# Designing a minibinder for an acidic, ridged helix on a response regulator

The site addressed here asks two things of a binder at once. It lies mostly on a helix of the target, where oily side chains (leucine, methionine, valine) sit among a dense set of glutamates and aspartates. A binder has to cover the oily part with something that excludes water, and it also has to answer a strong negative charge. Too much grease leaves the acids unpaired, while too much charge leaves the leucines uncovered.

The target is a response regulator from Lichenihabitans, a member of a family of bacterial signalling proteins typically switched by phosphorylation. Nothing here was measured: the structures and the effects of every mutation are computed, and whether any of these designs really binds is unknown.

Target sequence: MTFSDDVQPTRLAGFRVLVVEDEMLLAVELIDELQELGAIPIGPIASLPEALAAIENTAIDLAMLNVHLRGQLSFPAAKALVARNIPFVFVTGNDTFVRQHFPQVPAHQKPYEMAQIVDALERLMKEAAARRPAGPAEQQDPDRT

Starting binder sequence: MSEREKQRAFVERQRKKAEKVKGVSKEDAKSYIAKMEAAVEAGDEKLLIYHIKNLYRYLREVKKRQ

A model of the two together, with the target as the first chain:
């Protein structure tokens, strides 16, 4: 059993990660990376209606969202993720427009490396955990689920 | 860039990725890449995805042996 090596292969163990991307080659590549890290990928989802349905009906911990899906903006899905407090990253060919509409959401310009997306998702996971402590009078308890 | 050119660039990225994996057989990697290249030139995206998934399965098995 190895400690430091296990950290890399299981960095996202058990996290349900929504992948919304209409470029199927990129989606397959990201899903493979997520599976290597122990994540449970949801997708690939290539259309806005399917993305909205998944956000409504599926437990999701993290998401990666392409800004454009078959010529449509994915902003309705982004708004749905924000409303449900699901952390996510954008990927885009033009990050200026995304920053105008979602300034608090990380955006990665295409072409991106899969490691950058994975690192961003892990950082969002850690930041979300840090913002949701057990409460002011409550003890922190790892088995509190 | 044309769709075919994008697919060729994607396959080249997979070649470089495979070359970085410790323990990869050069003959096996070349075989997977050649199949992906053939699928690109045939315009067969389903076959390309099939071979990409096969490459990824192979790379996972090599990594387990390390």
């Amino acid at each position: 059993m190895t400690f430091s090596d296990d950290v890399q292969p299981t960095r996202l163990a058990g996290f349900r990660v929504l992948v919304v991307e209409d470029e199927m080659l990129l989606a397959v590549e990201l899903i493979d990376e997520l599976q290597e890290l122990g994540a449970i990928p949801i997708g690939p989802i290539a259309s806005l209606p399917e993305a909205l349905a998944a956000i409504e009906n599926t437990a999701i911990d993290l998401a990666m969202l392409n800004v454009h899906l078959r010529g449509q903006l994915s902003f309705p899905a982004a708004k749905a993720l924000v409303a449900r407090n699901i952390p996510f990253v954008f990927v885009t060919g033009n990050d200026t427009f995304v920053r105008q509409h979602f300034p608090q959401v990380p955006a990665h310009q295409k072409p991106y490396e899969m490691a950058q997306i994975v690192d961003a998702l892990e950082r969002l996971m850690k930041e979300a955990a840090a913002r949701r402590p057990a409460g002011p009078a409550e003890q922190q308890d790892p088995d509190r689920t | 860039m044309s769709e075919r050119e994008k697919q060729r660039a994607f396959v080249e990225r997979q070649r470089k990725k495979a070359e970085k994996v410790k323990g990869v057989s050069k003959e096996d990697a070349k075989s997977y890449i050649a199949k992906m290249e053939a699928a690109v030139e045939a315009g067969d995206e389903k076959l390309l995805i099939y071979h990409i998934k096969n490459l990824y399965r192979y790379l996972r098995e090599v990594k387990k042996r390390q």

In the starting model, two binder helices did the work. From helix 1, Phe10 lay against the target's Leu25 and Glu29, Arg13 and Lys17 formed salt bridges with target acids, and Gln14 hydrogen-bonded to Glu29. From helix 3, Leu48, Ile49, Lys53 and Tyr56 covered target residues from Met24 to Asp32, and Arg60 paired with Asp32. Each mutation below was made on the parent sequence, meaning the best-ranked design at that point, and was kept only if it was predicted to improve on it.

## Trial 1: E3P

Glu3 sits near the start of binder helix 1 and had no steady contact with the target. Upon E3P, the complex with the target was predicted to form more readily, so Pro3 was carried forward. The proline made no steady contact either, so the interface does not explain the gain. One possible reason is that the mutation removed a negative charge from a binder that faces an acidic surface.

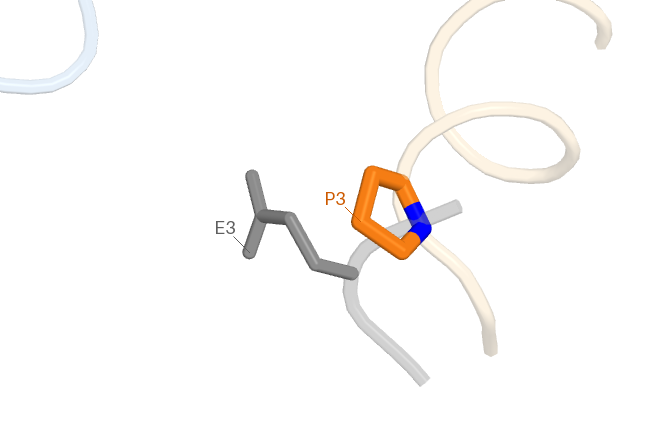
Close-up of E3P, with the old side chain in gray and the new one in orange; no target residue, which would be blue, is close enough to be drawn. The close-ups each come from a single predicted structure, whose polar contacts are dashed; the text counts only contacts that most of the models share.

## Trial 2: K26P

Lys26 belongs to binder helix 2, away from the interface, and had no steady target contact. If I had to sum up the predicted effect of K26P in a word, it would be "worse", and the parent sequence kept its lysine. Pro26 touched nothing on the target, but the hydrogen bond between the binder's Arg60 and the target's Gln35 disappeared. The loss of a positive charge may have contributed, though the contacts do not settle it.

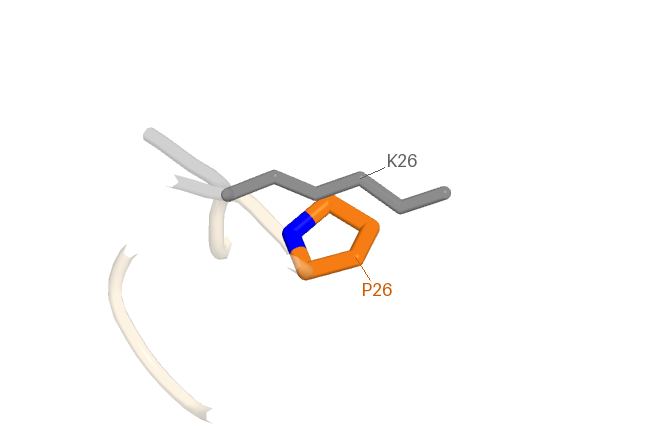
Close-up of K26P; no target residue is close enough to be drawn.

## Trial 3: Q14L

Gln14, on binder helix 1, hydrogen-bonded to the target's Glu29. Predicted effect of Q14L in the binder: weaker binding to the target. The mutation was dropped. Leu14 found no steady partner, Lys17 lost its salt bridge with Glu29, and Leu48 came away from Leu25. New contacts from Ile49 to Val28 and from Arg60 to Glu36 did not make up for this. Leucine cannot hydrogen-bond through its side chain, which probably left Glu29 less well satisfied.

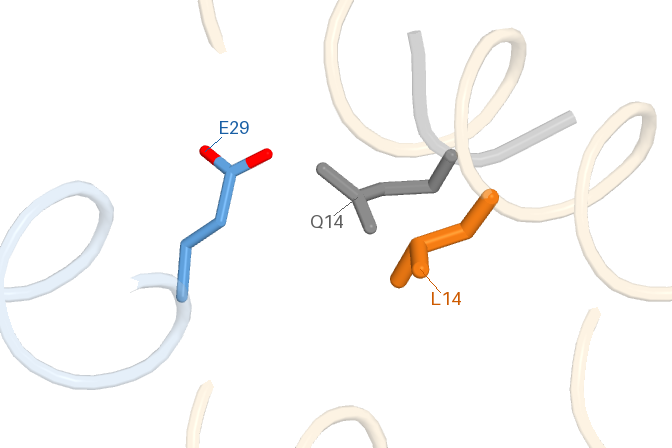
Close-up of Q14L beside the target's Glu29.

## Trial 4: Y56L

Tyr56, on binder helix 3, lay across the target's Val28, Glu29 and Asp32. After Y56L, the predicted affinity for the target was much lower, and the tyrosine stayed in the parent sequence. Leu56 kept only the contact with Asp32. Nearby, Lys17 exchanged its salt bridges with Glu29 and Glu33 for one with Asp32. Leucine is oily but smaller than tyrosine and not aromatic, so it probably could not span the same mixed surface.

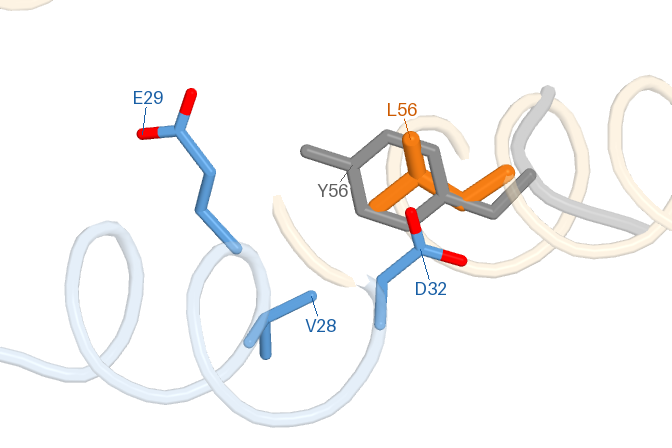
Close-up of Y56L with the target's Val28, Glu29 and Asp32.

## Trial 5: L59V

Leu59 is on binder helix 3 but had no steady contact with the target. Modelled engagement of the target by the L59V variant persisted essentially unchanged, and the parent sequence was left as it was. Val59 made no steady contact either. The swap trades one oily side chain for a slightly smaller one away from the interface, which fits the flat result.

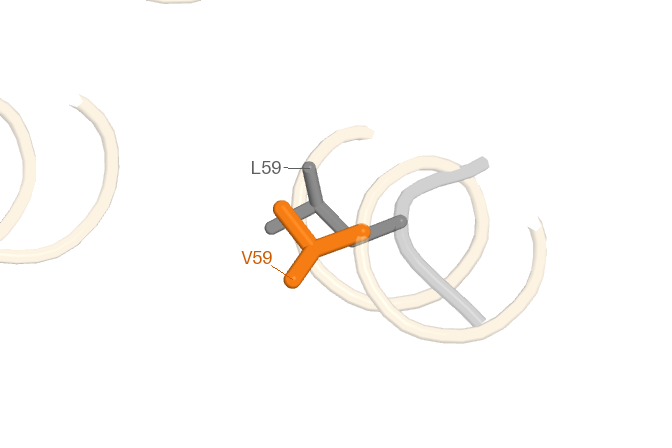
Close-up of L59V; no target residue is close enough to be drawn.

## Trial 6: I52A

Ile52, on binder helix 3, only grazed the target's Val28. Set against the parent sequence, the I52A variant was predicted to be the superior binder, and Ala52 was carried forward alongside Pro3. Ala52 itself had no steady contact. The changes came elsewhere: Lys6 paired with Glu23, Gln7 settled against Leu25, and Lys17 moved its salt bridge from Glu29 to Asp32. Tyr56 lost its contact with Glu29, and Arg60 its hydrogen bond to Gln35. The smaller side chain may have let the helices sit slightly differently on the target.

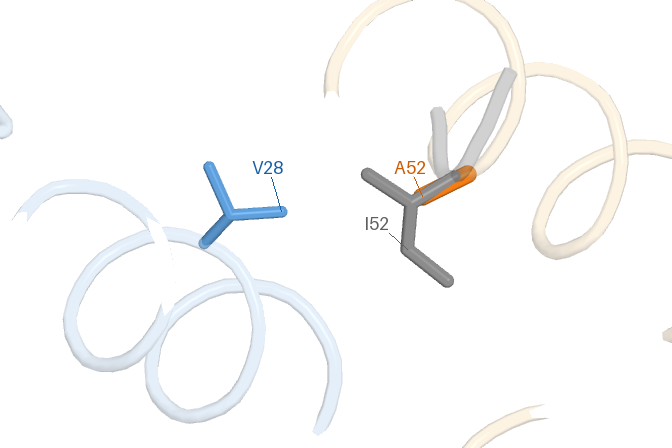
Close-up of I52A beside the target's Val28.

## Trial 7: K53M

Lys53, on binder helix 3, brushed the target's Val28. Upon K53M, the complex was predicted to form less readily, and the lysine was retained. Met53 actually made the fuller contact with Val28, but Lys6 lost its salt bridge with Glu23 and Gln7 its contact with Leu25. A likely reason is that one better oily contact did not repay the loss of a positive charge near so many acids.

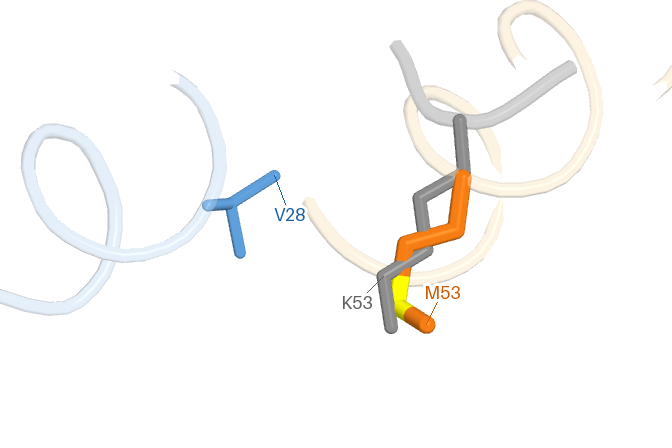
Close-up of K53M beside the target's Val28.

## Trial 8: Y50F

Tyr50, on binder helix 3, had no steady target contact. If I had to sum up the predicted effect of Y50F in a word, it would be "neutral", and the parent sequence did not change. Phe50 also stayed clear of the target. The salt bridge between Arg60 and Glu36 was missing from this model, yet the ranking hardly moved. The mutation removes only a hydroxyl group, a small change for a residue outside the interface.

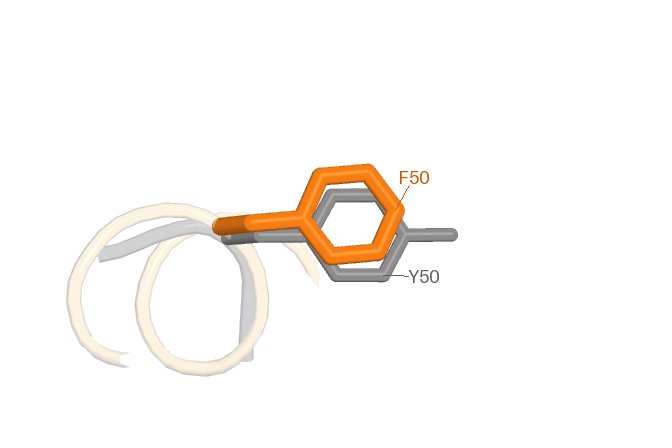
Close-up of Y50F; no target residue is close enough to be drawn.

## Trial 9: F10R

Phe10, on binder helix 1, rested on the target's Leu25 and Glu29. Predicted effect of F10R in the binder: much weaker binding to the target. Phenylalanine was kept. The model did not place this variant reliably, so no new contacts can be read from it. Arginine could in principle answer Glu29, but it is a poor replacement for an aromatic ring against Leu25, and that is the probable cause.

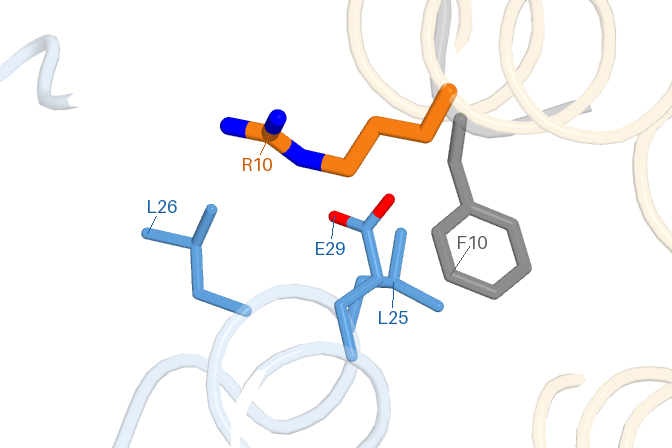
Close-up of F10R, the variant laid onto the earlier design's pose, with the target's Leu25, Leu26 and Glu29.

## Trial 10: K17Y

Lys17, on binder helix 1, formed a salt bridge with the target's Asp32 in the current parent. After K17Y, the predicted affinity for the target was far lower, and the lysine stayed. The binder shifted on the target, Tyr17 made only a marginal contact with Glu29, and both Gln7 to Leu25 and Ile49 to Val28 were lost. Tyrosine carries no positive charge with which to pair an acid, which probably mattered here.

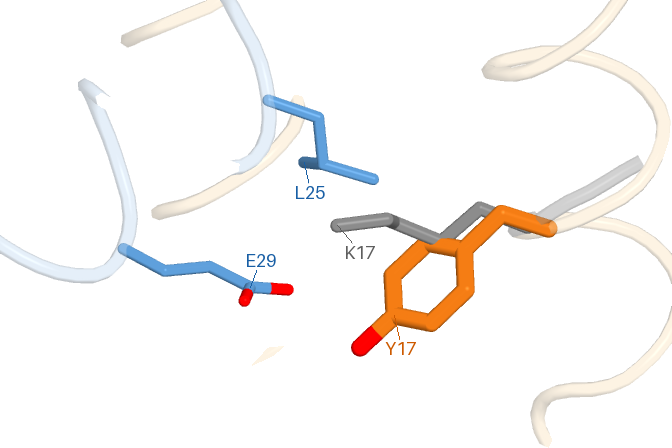
Close-up of K17Y, the old binder laid onto the new pose, with the target's Leu25 and Glu29.

## Trial 11: E45F

Glu45, at the interface end of binder helix 3, lay against the target's Leu25. Modelled engagement of the target by the E45F variant waned sharply, so the glutamate remained. Phe45 did reach both Met24 and Leu25, but Gln7, Leu48 and Ile49 all lost their contacts with Leu25. The bulky ring probably crowded out neighbours that had been sharing that leucine.

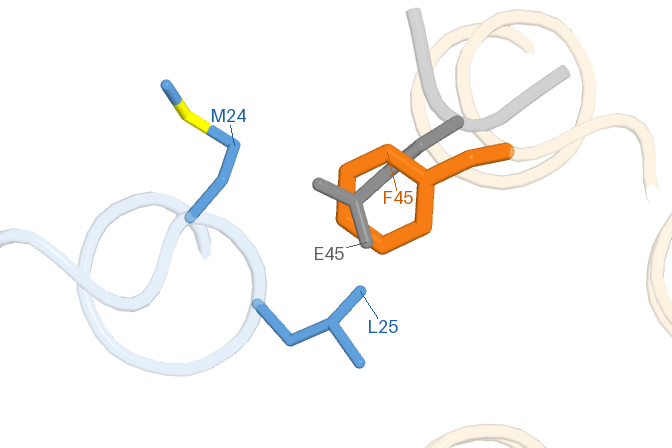
Close-up of E45F with the target's Met24 and Leu25.

## Trial 12: Y56N

This trial returned to Tyr56, which in the current parent covered the target's Val28 and Asp32. Set against the parent sequence, the Y56N variant was predicted to be far inferior, and it was not adopted. Asn56 kept Asp32 but lost Val28. Asparagine is small and polar, so it likely offered too little surface to the valine.

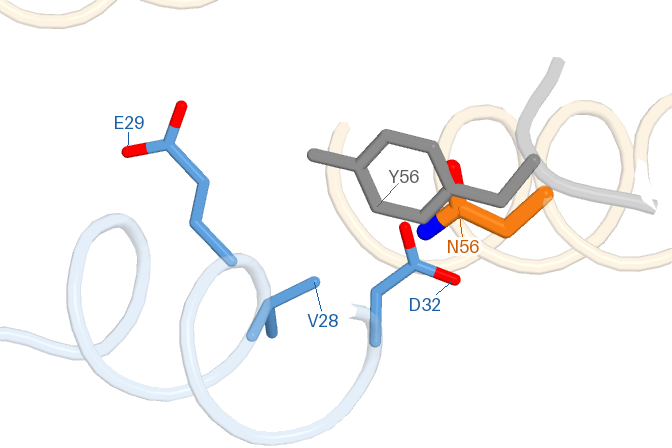
Close-up of Y56N with the target's Val28, Glu29 and Asp32.

## Trial 13: K64R

Lys64, near the end of binder helix 3, had no steady target contact. Upon K64R, the complex was predicted to form about as readily as before, and the parent sequence stood. Arg64 made no steady contact either. The positive charge was preserved, which is consistent with so little change.

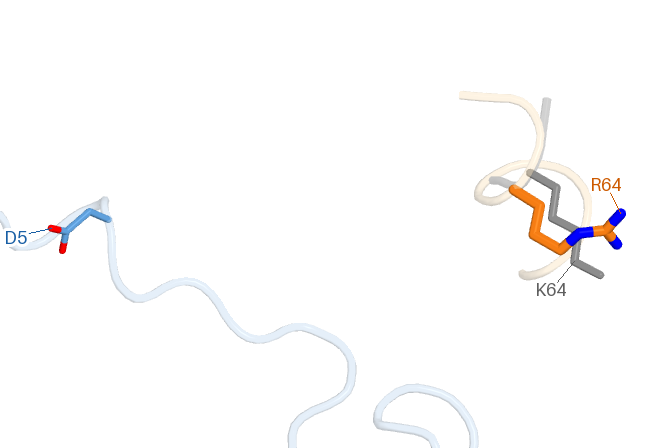
Close-up of K64R, with the target's Asp5 drawn.

## Trial 14: Y56K

Here Tyr56, against the target's Val28 and Asp32, was exchanged for a lysine. If I had to sum up the predicted effect of Y56K in a word, it would be "worse", and by a wide margin; the tyrosine stayed. Lys56 touched Asp32 but not Val28, the binder shifted, and Lys17 and Arg60 both lost their salt bridges with Asp32. An added positive charge beside those two probably competed for the same acid while giving up the aromatic ring.

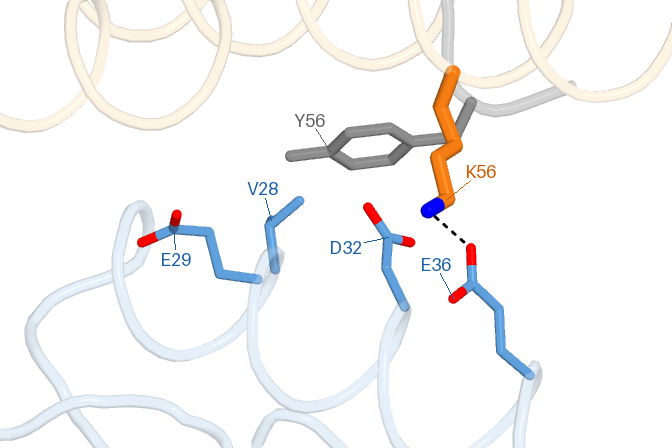
Close-up of Y56K with the target's Val28, Glu29, Asp32 and Glu36.

## Trial 15: L48Q

Leu48, on binder helix 3, was set against the target's Leu25. Predicted effect of L48Q in the binder: weaker binding to the target. Leucine was kept. Gln48 scarcely met Leu25, and a regained hydrogen bond from Arg60 to Gln35 did not compensate. A polar side chain is a poor match for an oily one, which likely explains the drop.

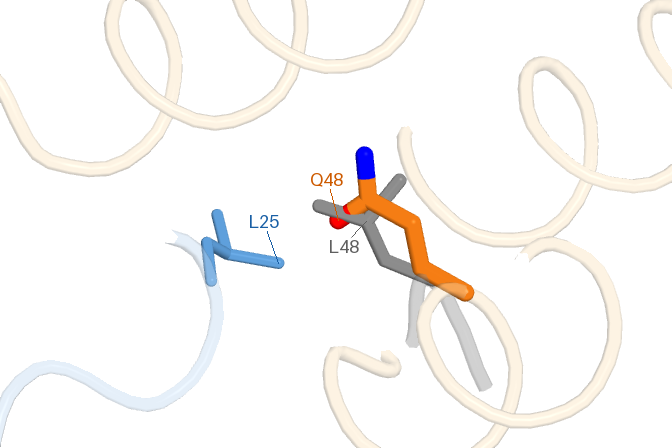
Close-up of L48Q beside the target's Leu25.

## Trial 16: R13Y

Arg13, on binder helix 1, formed a salt bridge with the target's Glu29. After R13Y, the predicted affinity for the target was much lower, and the arginine stayed. The model gave no dependable placement for this variant, so its contacts cannot be described. The loss of the positive charge facing Glu29 is the probable reason.

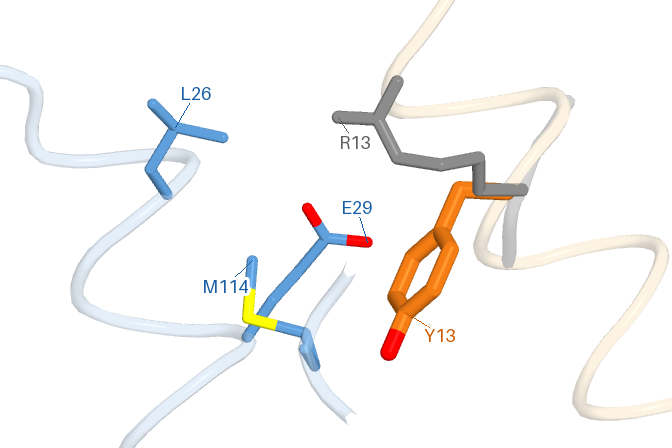
Close-up of R13Y, the variant laid onto the earlier design's pose, with the target's Leu26, Glu29 and Met114.

## Trial 17: R60E

Arg60, on binder helix 3, formed salt bridges with the target's Asp32 and Glu36 and also lay along Glu36. Modelled engagement of the target by the R60E variant waned, and the arginine was retained. Glu60 had no steady contact. Lys17 picked up Glu36, but Gln7 lost Leu25. Reversing the charge probably set acid against acid.

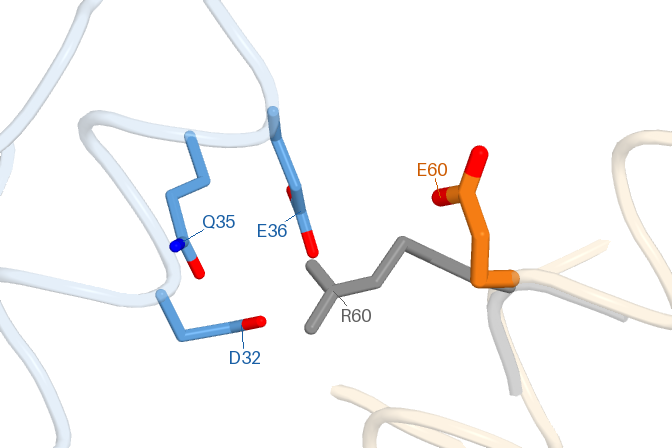
Close-up of R60E with the target's Asp32, Gln35 and Glu36.

## The final design

The best-ranked design was the starting sequence with two mutations, E3P and I52A, and it was predicted to bind better than the start.

Final binder sequence: MSPREKQRAFVERQRKKAEKVKGVSKEDAKSYIAKMEAAVEAGDEKLLIYHAKNLYRYLREVKKRQ

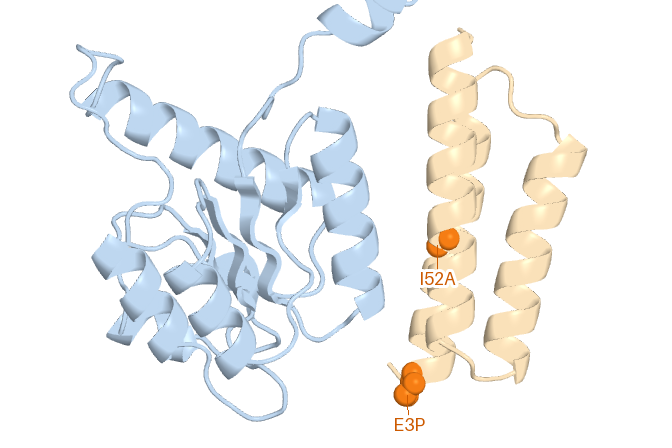
The whole final complex, with the target in pale blue, the binder in pale orange, and the side chains that differ from the start as orange spheres.

## What this target wants from a binder

The predictions favor an oily, partly aromatic core ringed by positive charge. Around the target's Leu25, they favor Phe10 and Leu48; a charged or polar replacement at these positions ranked lower. Glu45 also belongs there, and a bulkier aromatic in its place cost its neighbours their contacts.

Position 56 gives the best-tested lesson. Leucine, asparagine and lysine all ranked far below tyrosine, and all three kept Asp32 while losing Val28. That favors a large aromatic side chain able to cover both.

Against the acids, the predictions favor positive charge at Arg13, Lys17 and Arg60, and a hydrogen-bonding side chain at Gln14. Lysine also did better than methionine at position 53, even though methionine made more contact. Neutral or acidic replacements at these charged positions are best avoided.

Away from the direct contacts, the advice is more tentative. Alanine at position 52 was favored, perhaps because it let the helices settle. Proline was favored at position 3 but not at position 26, and the contacts explain neither result. Conservative swaps at positions 50, 59 and 64 made little predicted difference.